The binder covers a mostly helical patch on an ABM domain-containing protein from Bradyrhizobium, where two tryptophans and several aliphatic side chains form a greasy surface bordered by arginines.

The target sequence is: MNVYVSVTGFRPHRGITRLVRFWWHTLRAVRQARAASGNLRVALRPVNGIYHTLTVWTDEASMRAYVKSGAHRRAMIGFRDLGAGKTLGFVSDAEPSWDIAYARWQREARDV

The starting design, a 63-residue minibinder, is: MSFEEASENLAIFFSNPYDPEIVRKALSVFSREDIKKIARVFKELMGDEDGRILYGLVKEALA

The two are predicted to dock like this:
């Protein structure tokens, strides 16, 4: 059974007020992803000042419905001045390990 | 305090908004000046229930 995987890496800008806003939006977006229809997994992994969000979905349509939701859109607007991100989405025949998802992100992710 | 330490303590803070002991511990590593900056951000979020709760806890840390 195929799953859809989304991996984002985000480097927040320095400054306490920007970090507060970053975490406010990030953890609310994570909570909303975990509650979204078709979500199978949400994980956060820090690597050298970059915060990665791994989400796994039953299909790409479920992930795209979450991305289009008002709550996700508000979070994306909130991130505009808070840092820089790269994202990757792909279909997989099984839920990947973090190591596999991260290696693919490093090679293939594109600026958001 | 390093960027990474600040970020990690804020992550703990936001992950446990309804546990005052965890929130107070996470805030204890910040200077009073930084806690005031944190409070100003939460003041903007008072329209949200979580924002109101977190603002109250941050204000308590300044008392």
């Amino acid at each position: 059974m195929n799953v859809y995987v989304s991996v984002t890496g985000f480097r927040p800008h320095r400054g306490i007020t920007r970090l507060v806003r970053f975490w406010w939006h990030t953890l609310r977006a994570v909570r909303q992803a975990r509650a979204a229809s078709g979500n199978l997994r949400v994980a956060l992994r820090p690597v050298n000042g970059i915060y990665h969000t791994l989400t796994v979905w039953t299909d790409e349509a479920s992930m795209r419905a979450y991305v289009k939701s008002g709550a996700h859109r508000r979070a994306m607007i909130g991130f505009r001045d808070l840092g820089a991100g790269k994202t990757l989405g792909f279909v997989s025949d099984a839920e990947p390990s973090w190591d596999i998802a991260y290696a693919r992100w490093q090679r293939e992710a594109r600026d958001v | 305090m390093s960027f990474e330490e600040a970020s990690e303590n804020l992550a703990i803070f936001f992950s446990n908004p309804y546990d005052p002991e965890i929130v107070r511990k996470a805030l204890s590593v910040f200077s009073r000046e930084d806690i005031k900056k944190i409070a100003r951000v939460f003041k903007e979020l008072m329209g949200d229930e979580d924002g109101r709760i977190l603002y109250g806890l941050v204000k308590e840390a300044l008392a």

Every structure here is predicted, and every verdict on binding is computed from those structures rather than measured. Each round makes substitutions in the binder's parent sequence, meaning the best design so far, and is judged against it.

## Round 1: I38Y

Binder I38, in helix 3, rests against target I16 and V20. What does tyrosine do there? The modelled interaction gets weaker. Y38 keeps both partners, but binder F30 loses target I16, suggesting that the larger ring disturbs nearby packing.

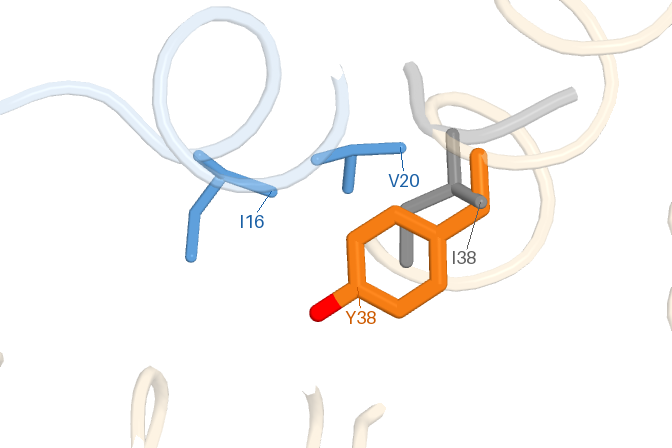
I38Y beside target I16 and V20, with the old side chain gray, the new one orange and target residues blue. Throughout, dashed lines are the polar contacts of just the one model drawn; the text counts only contacts that most of the models share.

## Round 2: A11R

What if A11, which touches target W23 from helix 1, becomes arginine? This strengthens the modelled interaction, and A11R enters the parent sequence. The partner is still W23, so the longer side chain may simply cover the ring better.

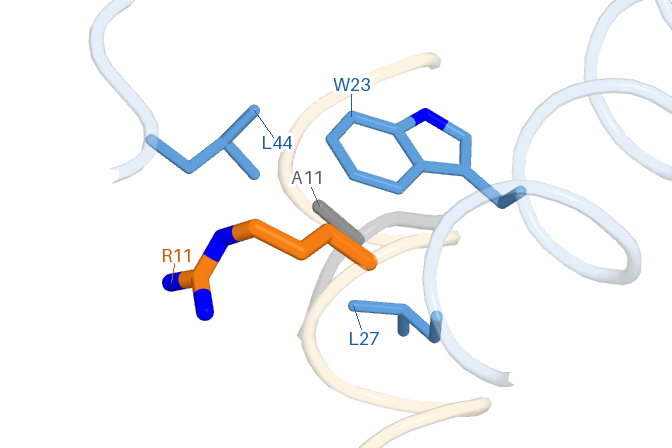
A11R with target W23, L27 and L44.

## Round 3: V41T and D48S

In helix 3, V41 meets target T17, V20 and R21, while the binder's loop residue D48 touches target W24 and pairs with R28. How do threonine and serine compare? Together they weaken the modelled interaction. The T17 contact and the R28 salt bridge both disappear, and either loss could matter.

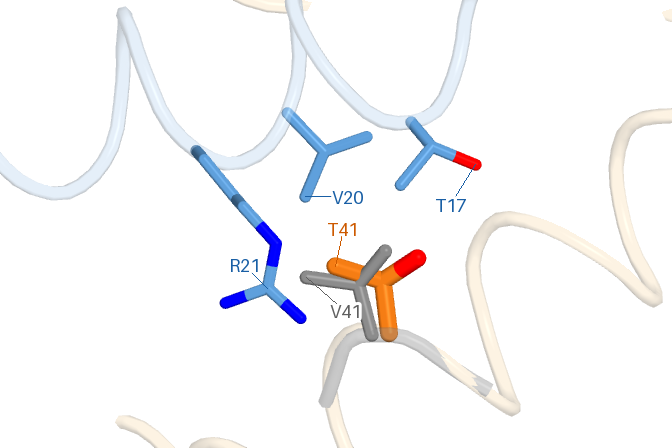
V41T with target T17, V20 and R21.

## Round 4: S7Y and F30E

S7, in helix 1, touches target L19 and hydrogen bonds to W23 and Y51. Binder F30, in a loop, leans on target I16. What follows from making them tyrosine and glutamate? The modelled interaction becomes far weaker, and the binder cannot be placed reliably. Crowding at position 7 or charge beside a greasy residue could be responsible.

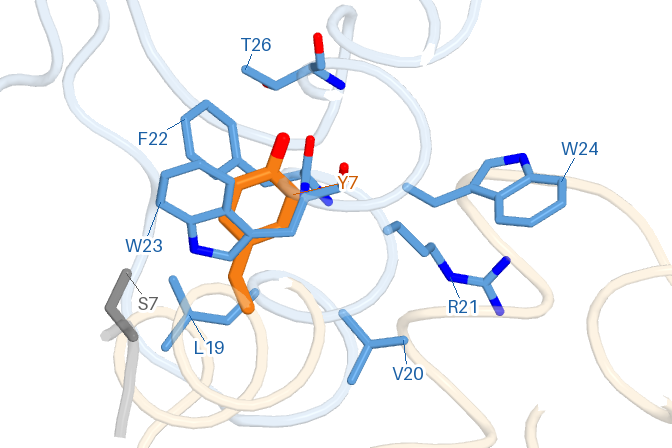
S7Y laid onto the parent's pose, with target L19, V20, W23 and their neighbours.

## Round 5: R11Y

Binder R11 lies against target W23. How does tyrosine fare in its place? The modelled interaction weakens. Y11 still meets W23, and binder K37 gains target T17, so the contacts do not explain the decline.

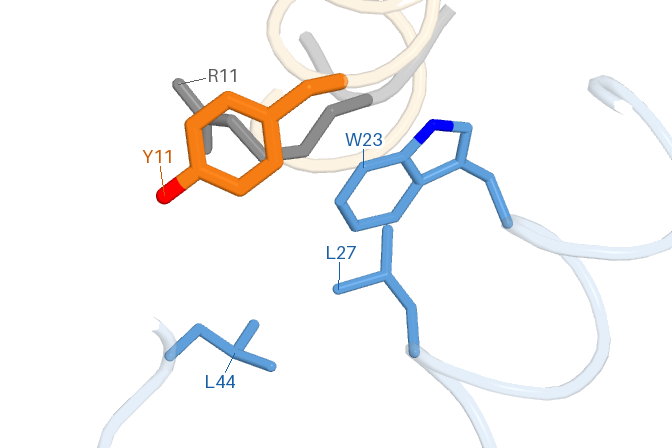
R11Y with target W23, L27 and L44.

## Round 6: S7E and S15L

Along helix 1, S7 bonds to target W23 and Y51, while S15 only grazes target L27. What happens with glutamate and leucine? The result is a much weaker modelled interaction. E7 keeps target Y51 but loses L19 and W23, and L15 finds no lasting partner. The losses at position 7 are a plausible cause, though the two effects are not separated here.

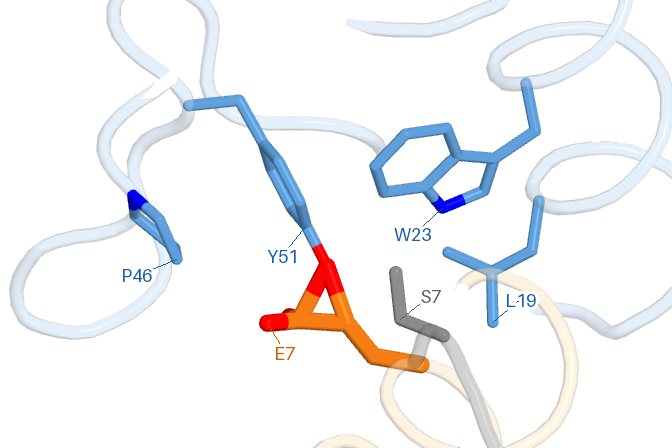
S7E with target L19, W23, P46 and Y51.

## Round 7: F3W

Early in helix 1, F3 sits against target P12, R14 and L19. What does a larger ring bring? With tryptophan, the modelled interaction gets weaker. W3 keeps those partners and adds target G49 and Y51, so touching more of the target does not guarantee a better prediction.

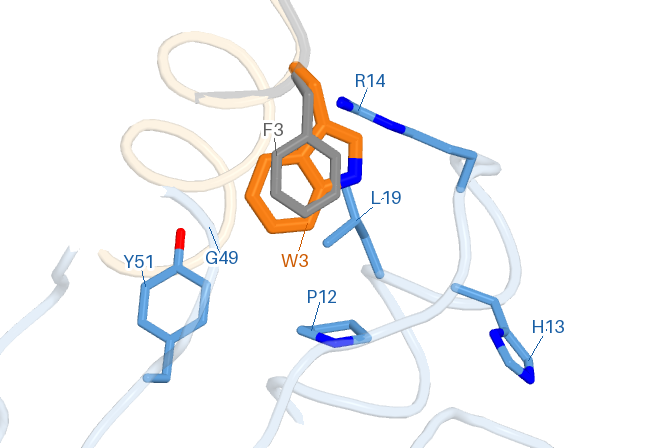
F3W with target P12, R14, L19, G49 and Y51.

## Round 8: S7D

Can aspartate stand in for binder S7, beside target L19, W23 and Y51? The modelled interaction comes out weaker. D7 bonds to W23 and Y51, but the backbone hydrogen bond with W23 and the L19 contact go, and binder F3 loses target P12. The site may be too snug for a carboxylate.

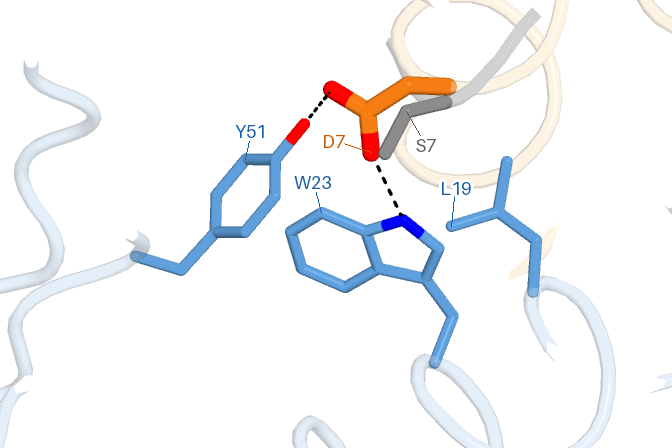
S7D with target L19, W23 and Y51.

## Round 9: S7N

How does uncharged asparagine handle the bonds from binder S7 to target W23 and Y51? Again the modelled interaction weakens. N7 touches target L19 and Y51 and bonds to W23, but lacks the Y51 and backbone hydrogen bonds. Size and geometry probably matter here, beyond charge alone.

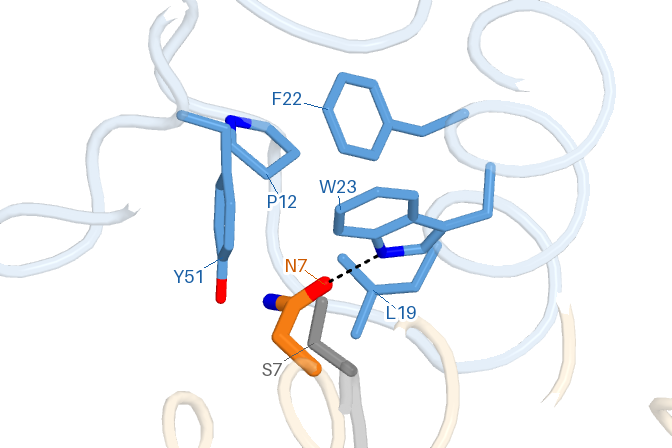
S7N with target L19, W23, Y51 and their neighbours.

## Round 10: L10F

L10, in helix 1, nestles among target L19, V20 and W23. What comes of phenylalanine there? It gives a weaker modelled interaction. F10 retains those neighbours and adds target I16, while binder S7 and D34 gain packing against target Y51 and I16, respectively. These contacts offer no clear explanation.

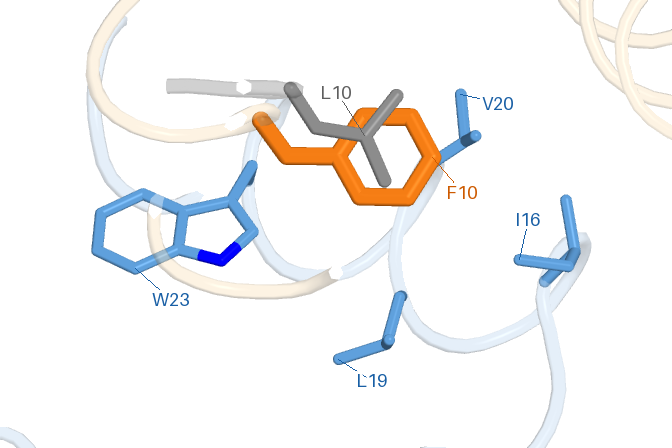
L10F with target I16, L19, V20 and W23.

## Round 11: R11F and F14M

In helix 1, R11 touches target W23, and binder F14 spans target V20, W23, W24 and L27. What if they become phenylalanine and methionine? The modelled interaction gets stronger, and both substitutions join the parent sequence.

F11 covers target W23 and L27, leaving V20, W23 and W24 to binder M14. Binder D34 and F42 also reach target I16 and W24, respectively. Flexible methionine may make room for the new ring, but neither substitution can be credited alone.

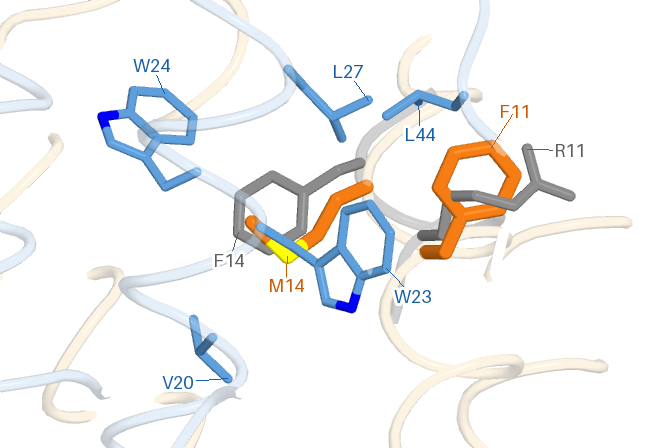
R11F and F14M with target V20, W23, W24, L27 and L44.

## Round 12: E44V and D50Y

E44, in helix 3, forms a salt bridge with target R21. D50, in helix 4, forms one with target R31 and touches W24. How do valine and tyrosine perform? The modelled interaction weakens sharply. The binder shifts, with V44 meeting target W24 and Y50 holding no stable contact. Losing both charge pairs probably helps unseat it.

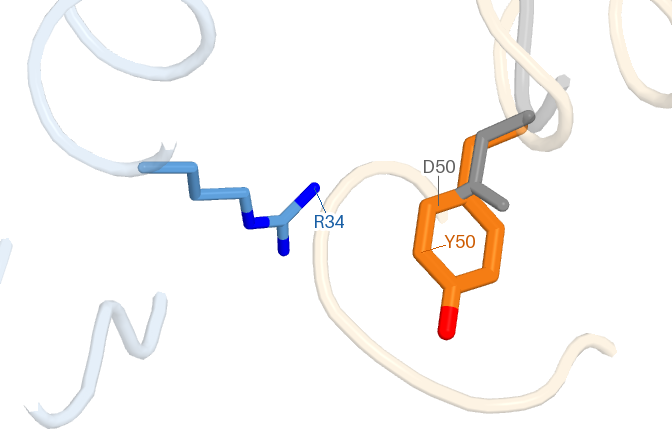
D50Y near target R34, with the old binder laid onto the new pose.

## Round 13: L45F

L45, in helix 3, presses on target W24. Does phenylalanine make a difference? The modelled interaction stays about the same, and the parent sequence keeps leucine. F45 adds target R21 while binder D50 loses target W24, perhaps an even trade.

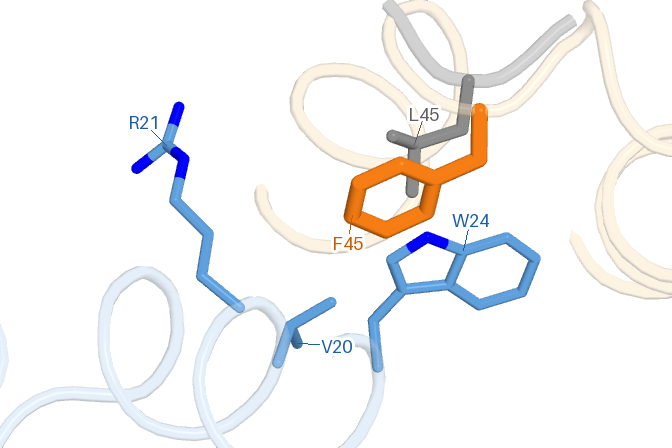
L45F with target V20, R21 and W24.

## Round 14: S7E

Binder S7 still engages target L19, W23 and Y51. What does glutamate do on its own? It leaves the modelled interaction weaker. E7 keeps all three partners, but only the backbone hydrogen bond with W23 survives alongside the bond to Y51. Packing also changes elsewhere, suggesting that the longer side chain fits awkwardly.

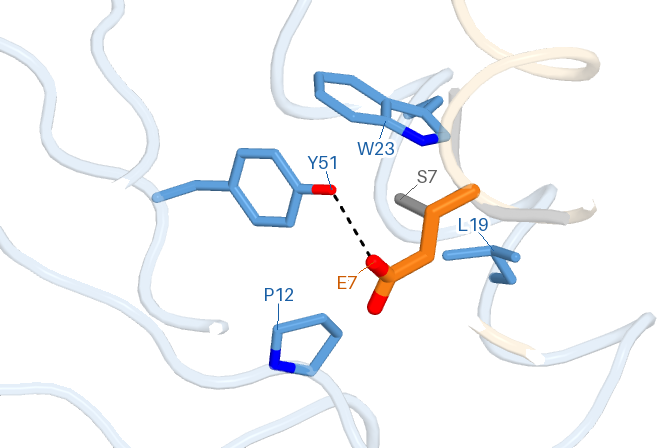
S7E with target P12, L19, W23 and Y51.

## Round 15: F3K and M14L

Binder F3 contacts target P12, R14 and L19, and binder M14 contacts target V20, W23 and W24. Where do lysine and leucine lead? The modelled interaction loses strength. K3 bonds to the target's P12 backbone and keeps L19 but drops R14. Binder L14 loses target V20, and binder S7 loses its backbone bond with target W23. Either substitution could be responsible.

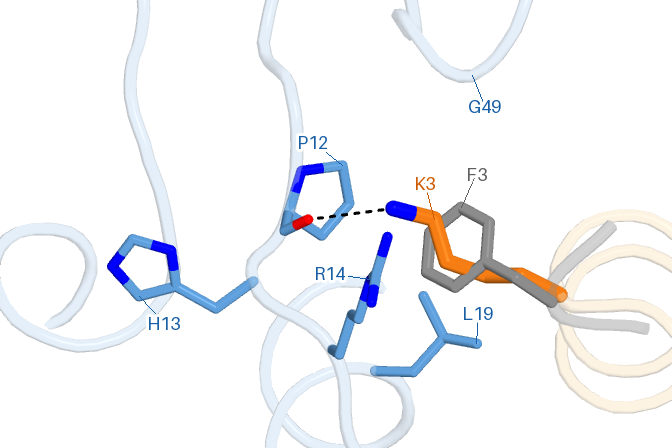
F3K with target P12, H13, R14, L19 and G49.

## Round 16: M14Y

What about tyrosine for binder M14, which lies across target V20, W23 and W24? A far weaker modelled interaction results. Y14 keeps these partners, adds target L27 and bonds to the V20 backbone, so the contacts do not account for the drop. Crowding beside binder F11 is one possibility.

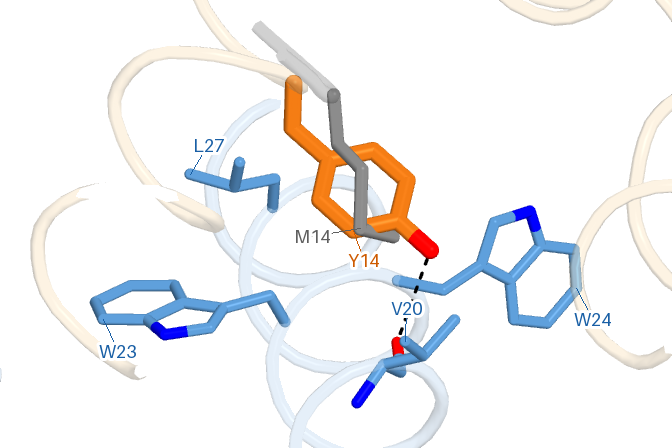
M14Y with target V20, W23, W24 and L27.

## Round 17: F3S

What happens when binder F3, against target P12, R14 and L19, shrinks to serine? The modelled interaction grows stronger, and F3S is carried forward. S3 only brushes R14 and L19. Binder L54 gains target W24, while binder M14 and F42 lose target V20 and W24, respectively. The contacts give no clear reason, though less bulk may let the binder settle better.

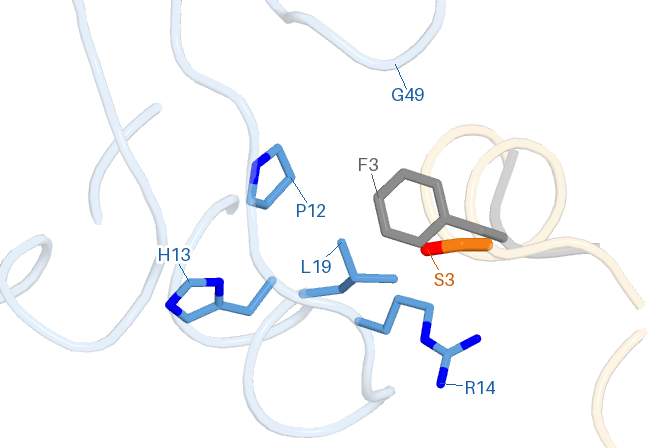
F3S with target P12, H13, R14, L19 and G49.

## Round 18: G51V and L54M

In helix 4, G51 just skims target W24 and L54 rests on it. What do valine and methionine change? The modelled interaction gets weaker. Neither new residue holds a steady contact, and binder D50 loses target W24 and its salt bridge to R28. The pair may displace this end of the helix.

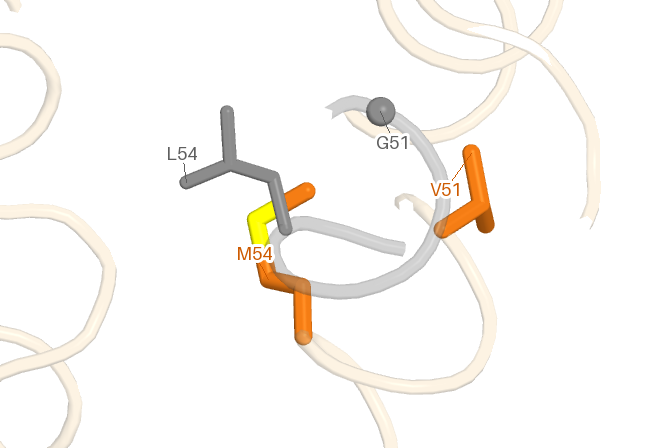
G51V and L54M, with the old binder laid onto the new pose and no target residue close enough to draw.

## Round 19: G51E

And if only binder G51, at the fringe of target W24, changes to glutamate? This weakens the modelled interaction. E51 finds no consistent partner, binder D48 and D50 both lose target W24, and D50 no longer pairs with target R28. Glycine may be what lets these aspartates approach closely.

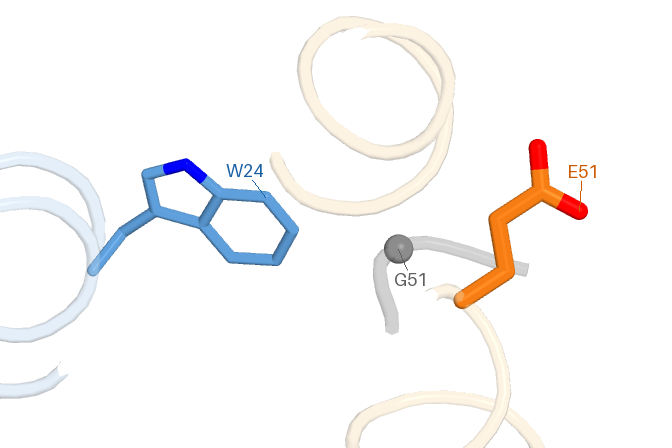
G51E with target W24.

## What the target wants

The best design comes from round 17 and differs from the start by F3S, A11F and F14M. Its modelled interaction is far stronger than the starting design's, and its interface is predicted with confidence.

Its sequence is: MSSEEASENLFIFMSNPYDPEIVRKALSVFSREDIKKIARVFKELMGDEDGRILYGLVKEALA

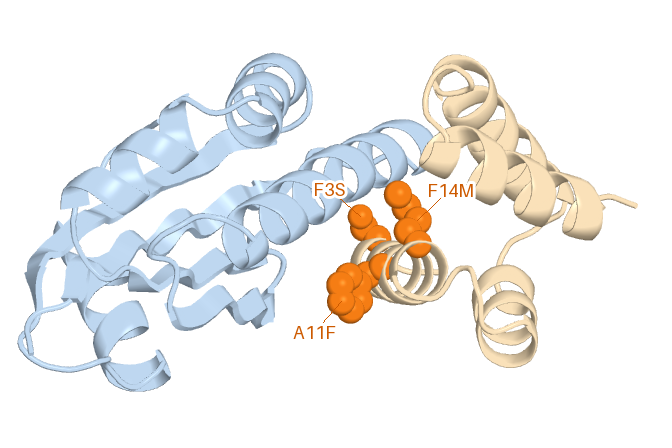
The final complex, with the target pale blue, the binder pale orange and side chains that differ from the start as orange spheres.

The predictions favor a hydrophobic face fitted to the target helix. Binder F11 covers target W23, L27 and L44, and its companion M14 lies against target W23 and W24. Binder L10, F30, I38, V41 and F42 surround the stretch from target I16 to R21, while binder L45 and L54 meet target W24. Extra aromatic bulk is disfavored at binder positions 10 and 38, as is tyrosine at 11 or 14.

Around that core, the models favor a small serine at binder position 7, hydrogen bonded to target W23 and Y51, over every larger residue tried. They also favor keeping binder E44, D48 and D50 acidic, opposite target R21, R28 and R31, although these positions are only changed in pairs of substitutions. At the edges, small residues do best in the predictions, with serine at binder position 3 and glycine at 51.